# Minibinder design against a DUF433 domain-containing protein from Saliphagus

Target sequence: MTITSDEEVLGGEPRIEGTRIAVRHVAGKVIDAGHPPAYVADQLDCSLASVYEALSYYYDNPEEMRAADRANAAAFERVRDSSIKPKEPIS

Starting binder: GVSAEVYQTRDGRFRIEIERDGRRREVTVKNAIKAADVLHRLFPSKEGTVIVHLPDGEAVRVPVAESDAFFNMLLLQ

Co-folded model of the target and the binder:
Amino acid sequence: MTITSDEEVLGGEPRIEGTRIAVRHVAGKVIDAGHPPAYVADQLDCSLASVYEALSYYYDNPEEMRAADRANAAAFERVRDSSIKPKEPIS
Amino acid sequence: GVSAEVYQTRDGRFRIEIERDGRRREVTVKNAIKAADVLHRLFPSKEGTVIVHLPDGEAVRVPVAESDAFFNMLLLQ
């Protein structure tokens, strides 16, 4: 078993067991960015088998994956909106 | 006490400047997942705020409690 969920890790997002690598991270790199699975496994320091199990989970759980994307995007925007910084100083 | 400041480089790596009990040190990690792991080790209570510097010069104040969501989005950009 390589995909698990824990409320205290990544807000309960499904992840590769023993890591903080979410299924969404793998799907984003492979599917959205178009990187080969073996490249992604190397970049994230996980097994190629784990990458394929994460992709399998992603395609088998589309509603859960969409909900996780929305929640993560909302959290990211809250942090960014509270910390907007000006452009580089004029040189 | 412990404080940290994070710098994302253009190659996707992260340089983390750590100050603990008046001592400074630096670690470089290869991706956002590793950077979040370092922060969770430094701030086990999840209290505190770190400044994250992006490659374009923008600096974002990130609460440690929300650092996973922030670094997750950086990983996917």

All structures and binding changes described here were computed predictions, not laboratory measurements.

## 1. Asn72→Ser

Binder Asn72, in helix 2, lay against target His25 and hydrogen-bonded to both it and the target's own Asn72. Serine was predicted to improve binding greatly, and this candidate became the parent. It kept the His25 contacts and gave up the bond to target Asn72. A small hydroxyl side chain probably fitted more comfortably beside the histidine.

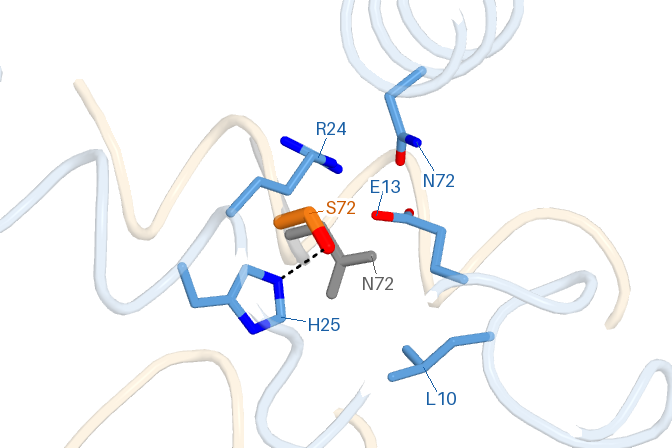
Asn72→Ser near target His25 and Asn72, with the old side chain in gray, the new one in orange and target residues in blue. Only one of the repeated predictions is pictured each time, with dashes for its possible hydrogen bonds; the description keeps to bonds found in a majority of the models.

## 2. Ser72→Leu

The parent's Ser72 touched and hydrogen-bonded to target His25. Leucine was predicted to impair binding, so serine stayed. Leu72 packed against target His25 and Asn72 without the hydrogen bond, suggesting that nonpolar bulk was a poor exchange for a compact polar group.

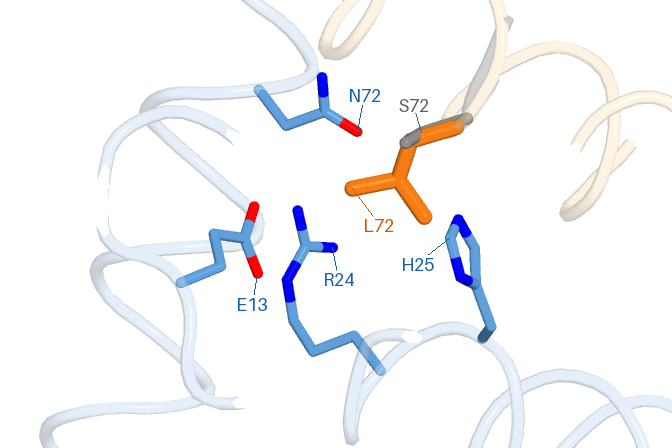
Ser72→Leu near target Arg24, His25 and Asn72.

## 3. Gln77→Phe

Gln77, the binder's last residue, only grazed target Phe76. The model predicted impaired binding with phenylalanine, and the parent was kept. The new ring did pack against Phe76, so the contacts did not explain the result.

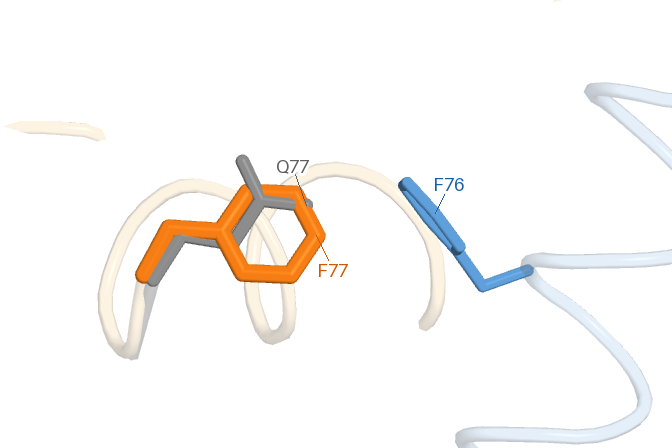
Gln77→Phe beside target Phe76.

## 4. Glu58→Lys/Pro63→Glu/Glu66→Gln/Gln77→Ile

Binder Glu58 (strand 5) and Glu66 (helix 2) formed salt bridges with target Arg80 and Arg78, respectively. Pro63 and Glu66 packed on target Val79, and Gln77 brushed target Phe76.

The combination was predicted to impair binding and was dropped. Lys58 lay against target Pro86 and Gln66 still touched Val79, while Glu63 and Ile77 had no stable contacts. Losing both salt bridges may have mattered, but no substitution could be singled out.

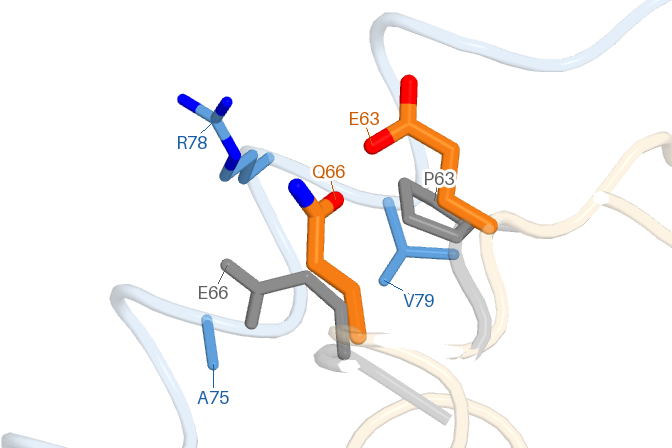
Glu66→Gln and Pro63→Glu near target Ala75, Arg78 and Val79.

## 5. Glu58→Gln

This candidate neutralized binder Glu58, the partner of target Arg80. Predicted binding was essentially unchanged, and the parent stayed. Gln58 only skimmed target Ile84 and Pro86, so the salt bridge appeared dispensable.

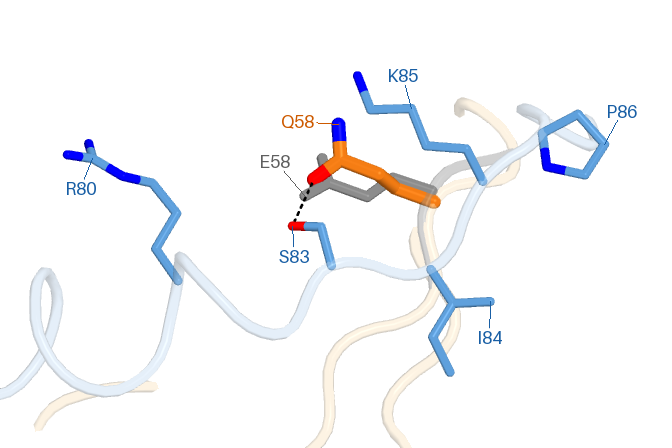
Glu58→Gln near target Arg80, Ile84 and Pro86.

## 6. Lys30→Arg/Asn31→His/Ala69→Ile/Ser72→His

In a binder loop, Lys30 and Asn31 hydrogen-bonded to the backbone of target Asp42 and Gln43, respectively, and Lys30 also paired with target Asp45. In helix 2, Ala69 touched target Asn72 and Ser72 bonded to target His25.

These substitutions were predicted to impair binding severely and were discarded. No reliable bound arrangement emerged, so new contacts could not be read. Enlarging both small helix residues may have crowded the interface, though the loop changes could also have contributed.

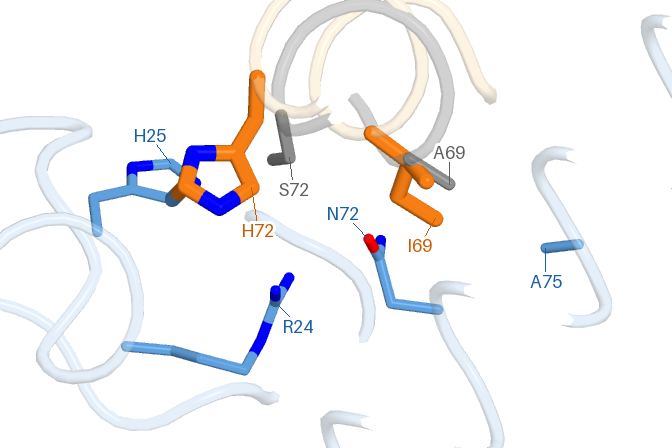
Ser72→His and Ala69→Ile near target His25, Asn72 and Ala75.

## 7. Val60→Glu

Binder Val60, in strand 5, rested on target Val79 and Ser83. Glutamate left predicted binding about the same and was not adopted. It made only glancing contact with target Arg80 and Ser83, and the Glu58 salt bridge disappeared. This part of the strand seemed to contribute little.

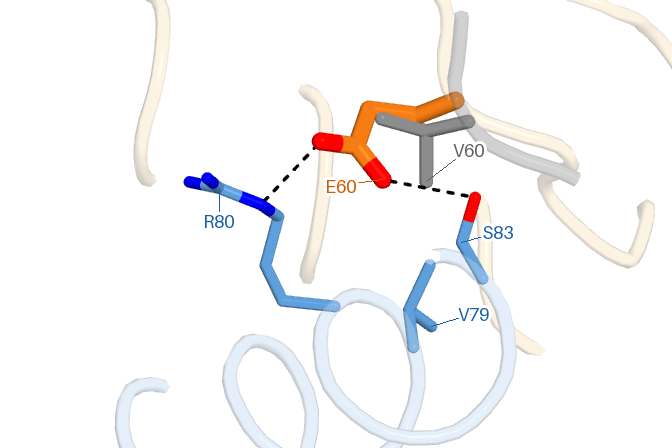
Val60→Glu near target Val79, Arg80 and Ser83.

## 8. Lys30→Gln

Binder Lys30 reached the backbone of target Asp42 and formed a salt bridge with target Asp45. With glutamine, no appreciable change in binding was predicted, and lysine was retained. Gln30 had no persistent target contact. The lysine's interactions may have been worth little because water competes for such charged groups.

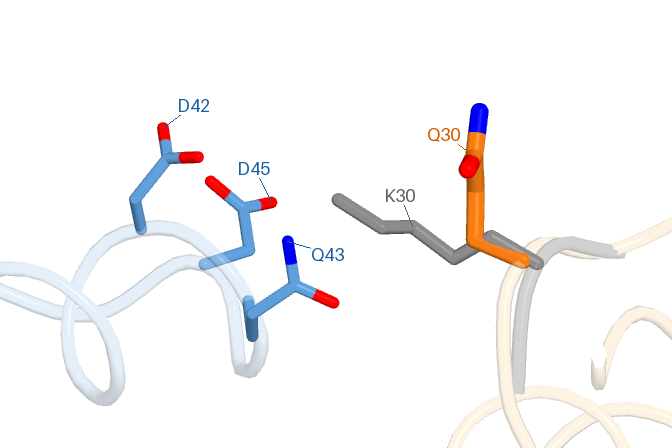
Lys30→Gln near target Asp42, Gln43 and Asp45.

## 9. Leu75→Phe

Near the end of binder helix 2, Leu75 packed against target His25 and Lys29, with its backbone hydrogen-bonded to Lys29. Phenylalanine was predicted to improve binding, giving a new parent. It preserved those contacts and reached target Leu44, which binder Ile33 now also touched. The broad ring probably filled the space among these side chains better.

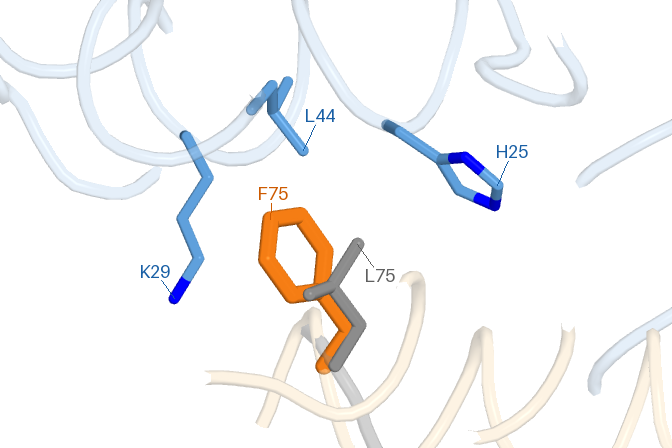
Leu75→Phe among target His25, Lys29 and Leu44.

## 10. Phe70→Met

Binder Phe70, in helix 2, sat against target Phe76 and Val79. Methionine was predicted to impair binding sharply, so phenylalanine stayed. Met70 touched the same residues, but binder helix 1 lost contacts with target Arg20, Leu44 and Asp45. A rigid ring may have seated the binder on this hydrophobic patch in a way that a flexible chain could not.

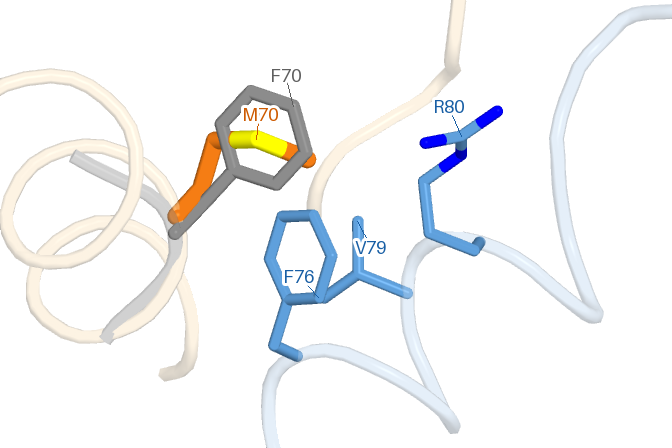
Phe70→Met near target Phe76, Val79 and Arg80.

## 11. Ser3→Arg/Ala36→Asn/Ser67→Ala/Met73→Gln

Binder Ser3 (strand 1), Ala36 (helix 1) and Ser67 (helix 2) had no lasting target contacts. Met73, also in helix 2, packed on target Ala73 and Phe76.

Together the substitutions were predicted to improve binding, and all were carried into the next parent. Gln73 kept the Phe76 contact, Asn36 grazed target Arg20, and Arg3 and Ala67 remained out of contact. Binder Asp68 gained a hydrogen bond to the backbone of target Leu10. Alanine's preference for helices may have steadied helix 2, but the gain could not be assigned to one change.

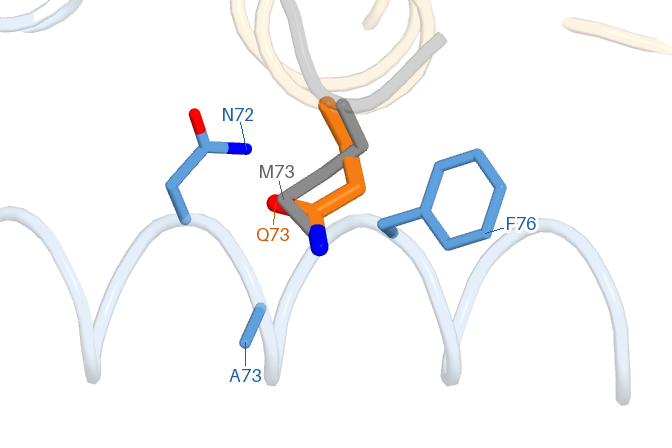
Met73→Gln near target Asn72, Ala73 and Phe76.

## 12. Val60→Glu/Arg61→Gln/Glu66→Leu/Ser72→Leu

In this parent, Val60 packed on target Val79 and Arg80, and the backbone of Arg61 bonded to target Ser83. Glu66 touched target Val79, and Ser72 bonded to target His25.

The candidate was predicted to impair binding heavily and was set aside. Glu60 engaged target Ser83 and Lys85, Gln61 made only faint contacts, and Leu66 stayed on Val79. Leu72 again lacked the His25 hydrogen bond, and binder Phe75 lost its packing on His25. Leu72 was a plausible contributor, having been unfavorable alone in an earlier parent.

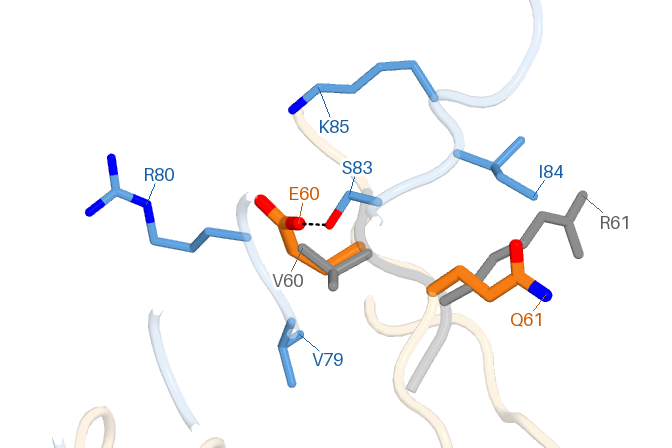
Val60→Glu and Arg61→Gln near target Val79, Arg80, Ser83 and Lys85.

## 13. Lys30→Ser/Asn31→Gly/Phe70→Met/Phe75→Tyr

Binder Lys30 and Asn31 held the target's Asp42, Gln43 and Asp45. Phe70 covered target Phe76 and Val79, while Phe75 met target His25, Lys29 and Leu44.

Impaired binding was predicted, and the parent remained. Ser30 and Gly31 made no steady target contacts, whereas Met70 and Tyr75 kept their predecessors' partners. Given its earlier result, Met70 may have been responsible in part, leaving the effect of tyrosine unknown.

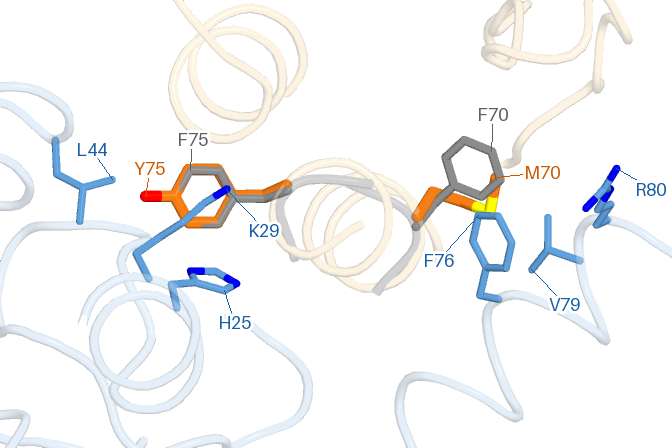
Phe75→Tyr and Phe70→Met with target His25, Lys29, Leu44, Phe76 and Val79.

## 14. Ile33→Val/Glu58→Lys/Ala69→Val/Phe75→Leu

Binder Ile33, in helix 1, packed on target His25 and Leu44, both shared with Phe75. Glu58 paired with target Arg80, and the backbone of Ala69 bonded to target Asn72.

This set was predicted to impair binding and was not kept. Val33 lost His25, Leu75 lost Leu44, and Lys58 put a positive charge near Arg80. Val69 added contacts with target Ala75 and Phe76, but binder Phe70 left Val79. Thinner packing around His25 and Leu44 was one possible cause.

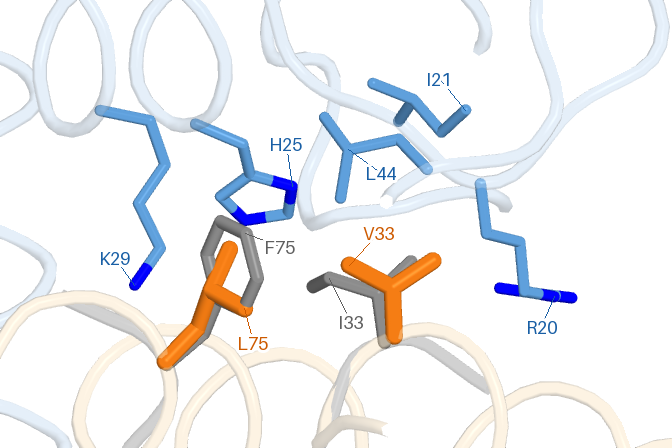
Phe75→Leu and Ile33→Val near target His25, Lys29 and Leu44.

## 15. Glu58→Asp

This substitution shortened the binder side chain paired with target Arg80. Predicted binding held roughly level, and Glu58 was kept. Aspartate preserved the salt bridge. Together with the glutamine result, this suggested a tolerant position.

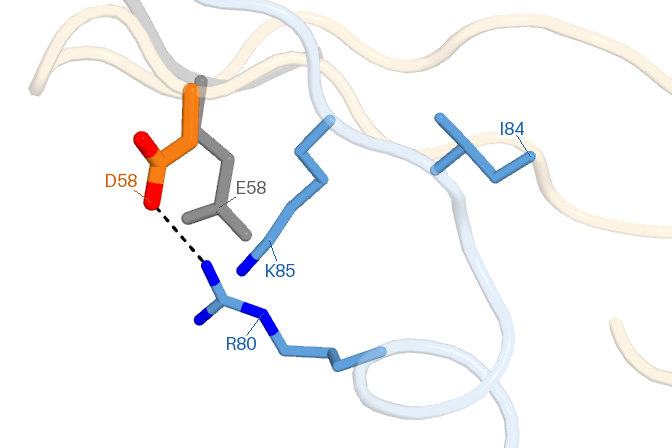
Glu58→Asp near target Arg80, Ile84 and Lys85.

## 16. Lys34→Glu/His40→Asp/Phe70→Tyr/Phe75→Leu

In binder helix 1, Lys34 formed a salt bridge with target Asp45 and bonded to the backbone of target Leu44, while His40 lay against target Arg20. Phe70 packed on target Phe76 and Val79, and Phe75 on target His25, Lys29 and Leu44.

The combination was predicted to impair binding markedly, so the parent stood. Asp40 gained a salt bridge with Arg20 and Tyr70 kept the same partners, but Glu34 faced the like-charged Asp45 and Leu75 lost Leu44. Repulsion and poorer packing may both have contributed.

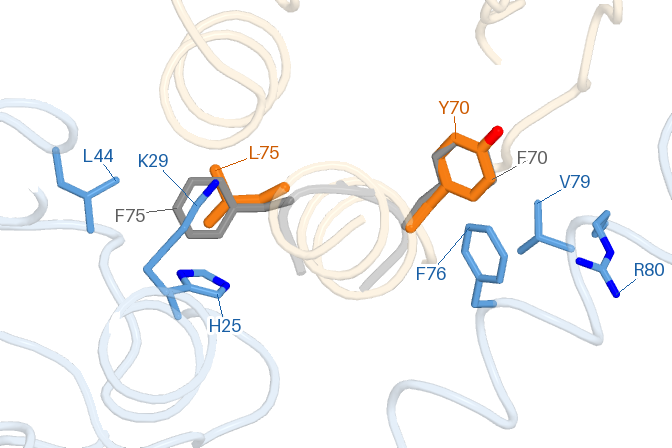
Phe75→Leu and Phe70→Tyr with target His25, Lys29, Leu44, Phe76 and Val79.

## 17. Phe75→Met

Binder Phe75 spanned target His25, Lys29 and Leu44. Methionine was predicted to impair binding and was not taken forward. It kept the backbone bond to Lys29 but packed only on His25, and binder Ile33 lost Leu44. Like leucine, it apparently covered this site less well than the ring.

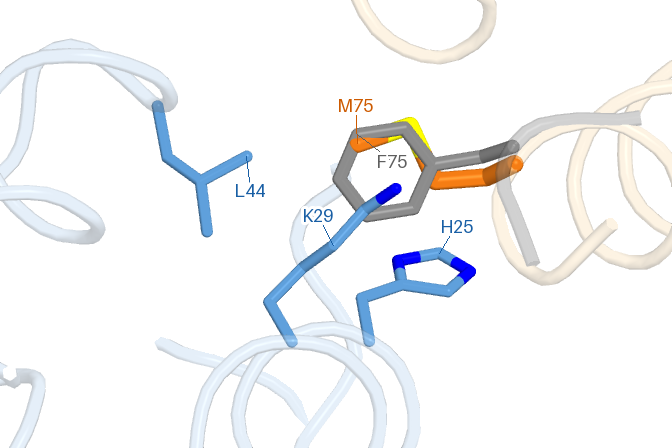
Phe75→Met among target His25, Lys29 and Leu44.

## 18. Gln73→Leu

Binder Gln73 lay against target Phe76. The prediction was that leucine would impair binding, and glutamine stayed. Leu73 still touched Phe76, but binder Leu74 lost its contact with that ring and the strand 5 contacts shifted. The branched side chain may have suited the space less well than an unbranched one.

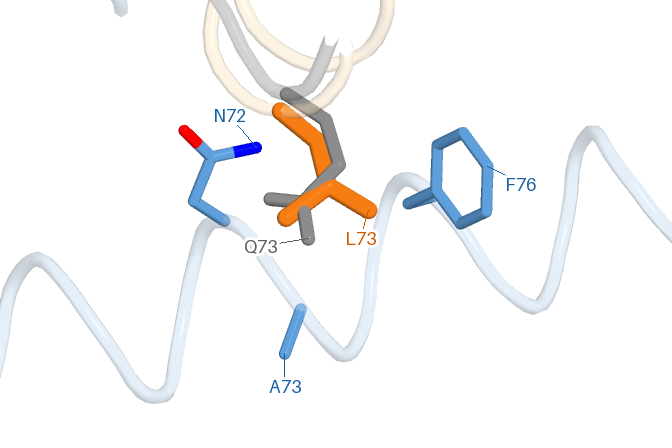
Gln73→Leu near target Asn72, Ala73 and Phe76.

## The best design

Candidate 11 was the best overall, with a confidently modelled interface and far better predicted binding than the start. It carried Ser3→Arg/Ala36→Asn/Ser67→Ala/Asn72→Ser/Met73→Gln/Leu75→Phe.

Final binder: GVRAEVYQTRDGRFRIEIERDGRRREVTVKNAIKANDVLHRLFPSKEGTVIVHLPDGEAVRVPVAEADAFFSQLFLQ

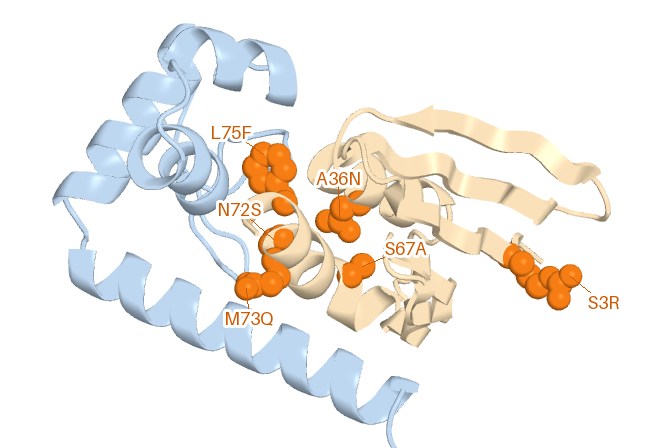
The final complex, with the target in pale blue, the binder in pale orange and side chains that differ from the start as orange spheres.

## What the target wants from a binder

The predictions favored an interface carried by binder helix 2: a small polar serine at position 72 bonded to target His25, phenylalanine at 75 across target His25, Lys29 and Leu44, and phenylalanine at 70 on target Phe76 and Val79. Glutamine was preferred to leucine at 73.

Other binder contacts persisted but were never tested alone. Ile33 packed on target His25 and Leu44, Lys34 paired with target Asp45, Asp68 engaged target Leu10 and Arg20, and Leu76 lay on target Arg24, His25 and Gly28. Binder positions 30, 58 and 60 tolerated the single substitutions tried, even when salt bridges were lost.

The predictions argued against larger side chains at binder position 72, methionine at 70 or 75, and added hydrophobic bulk at 77. Reversing the charge at 34 or 58 also looked unfavorable, though that was seen only in combinations.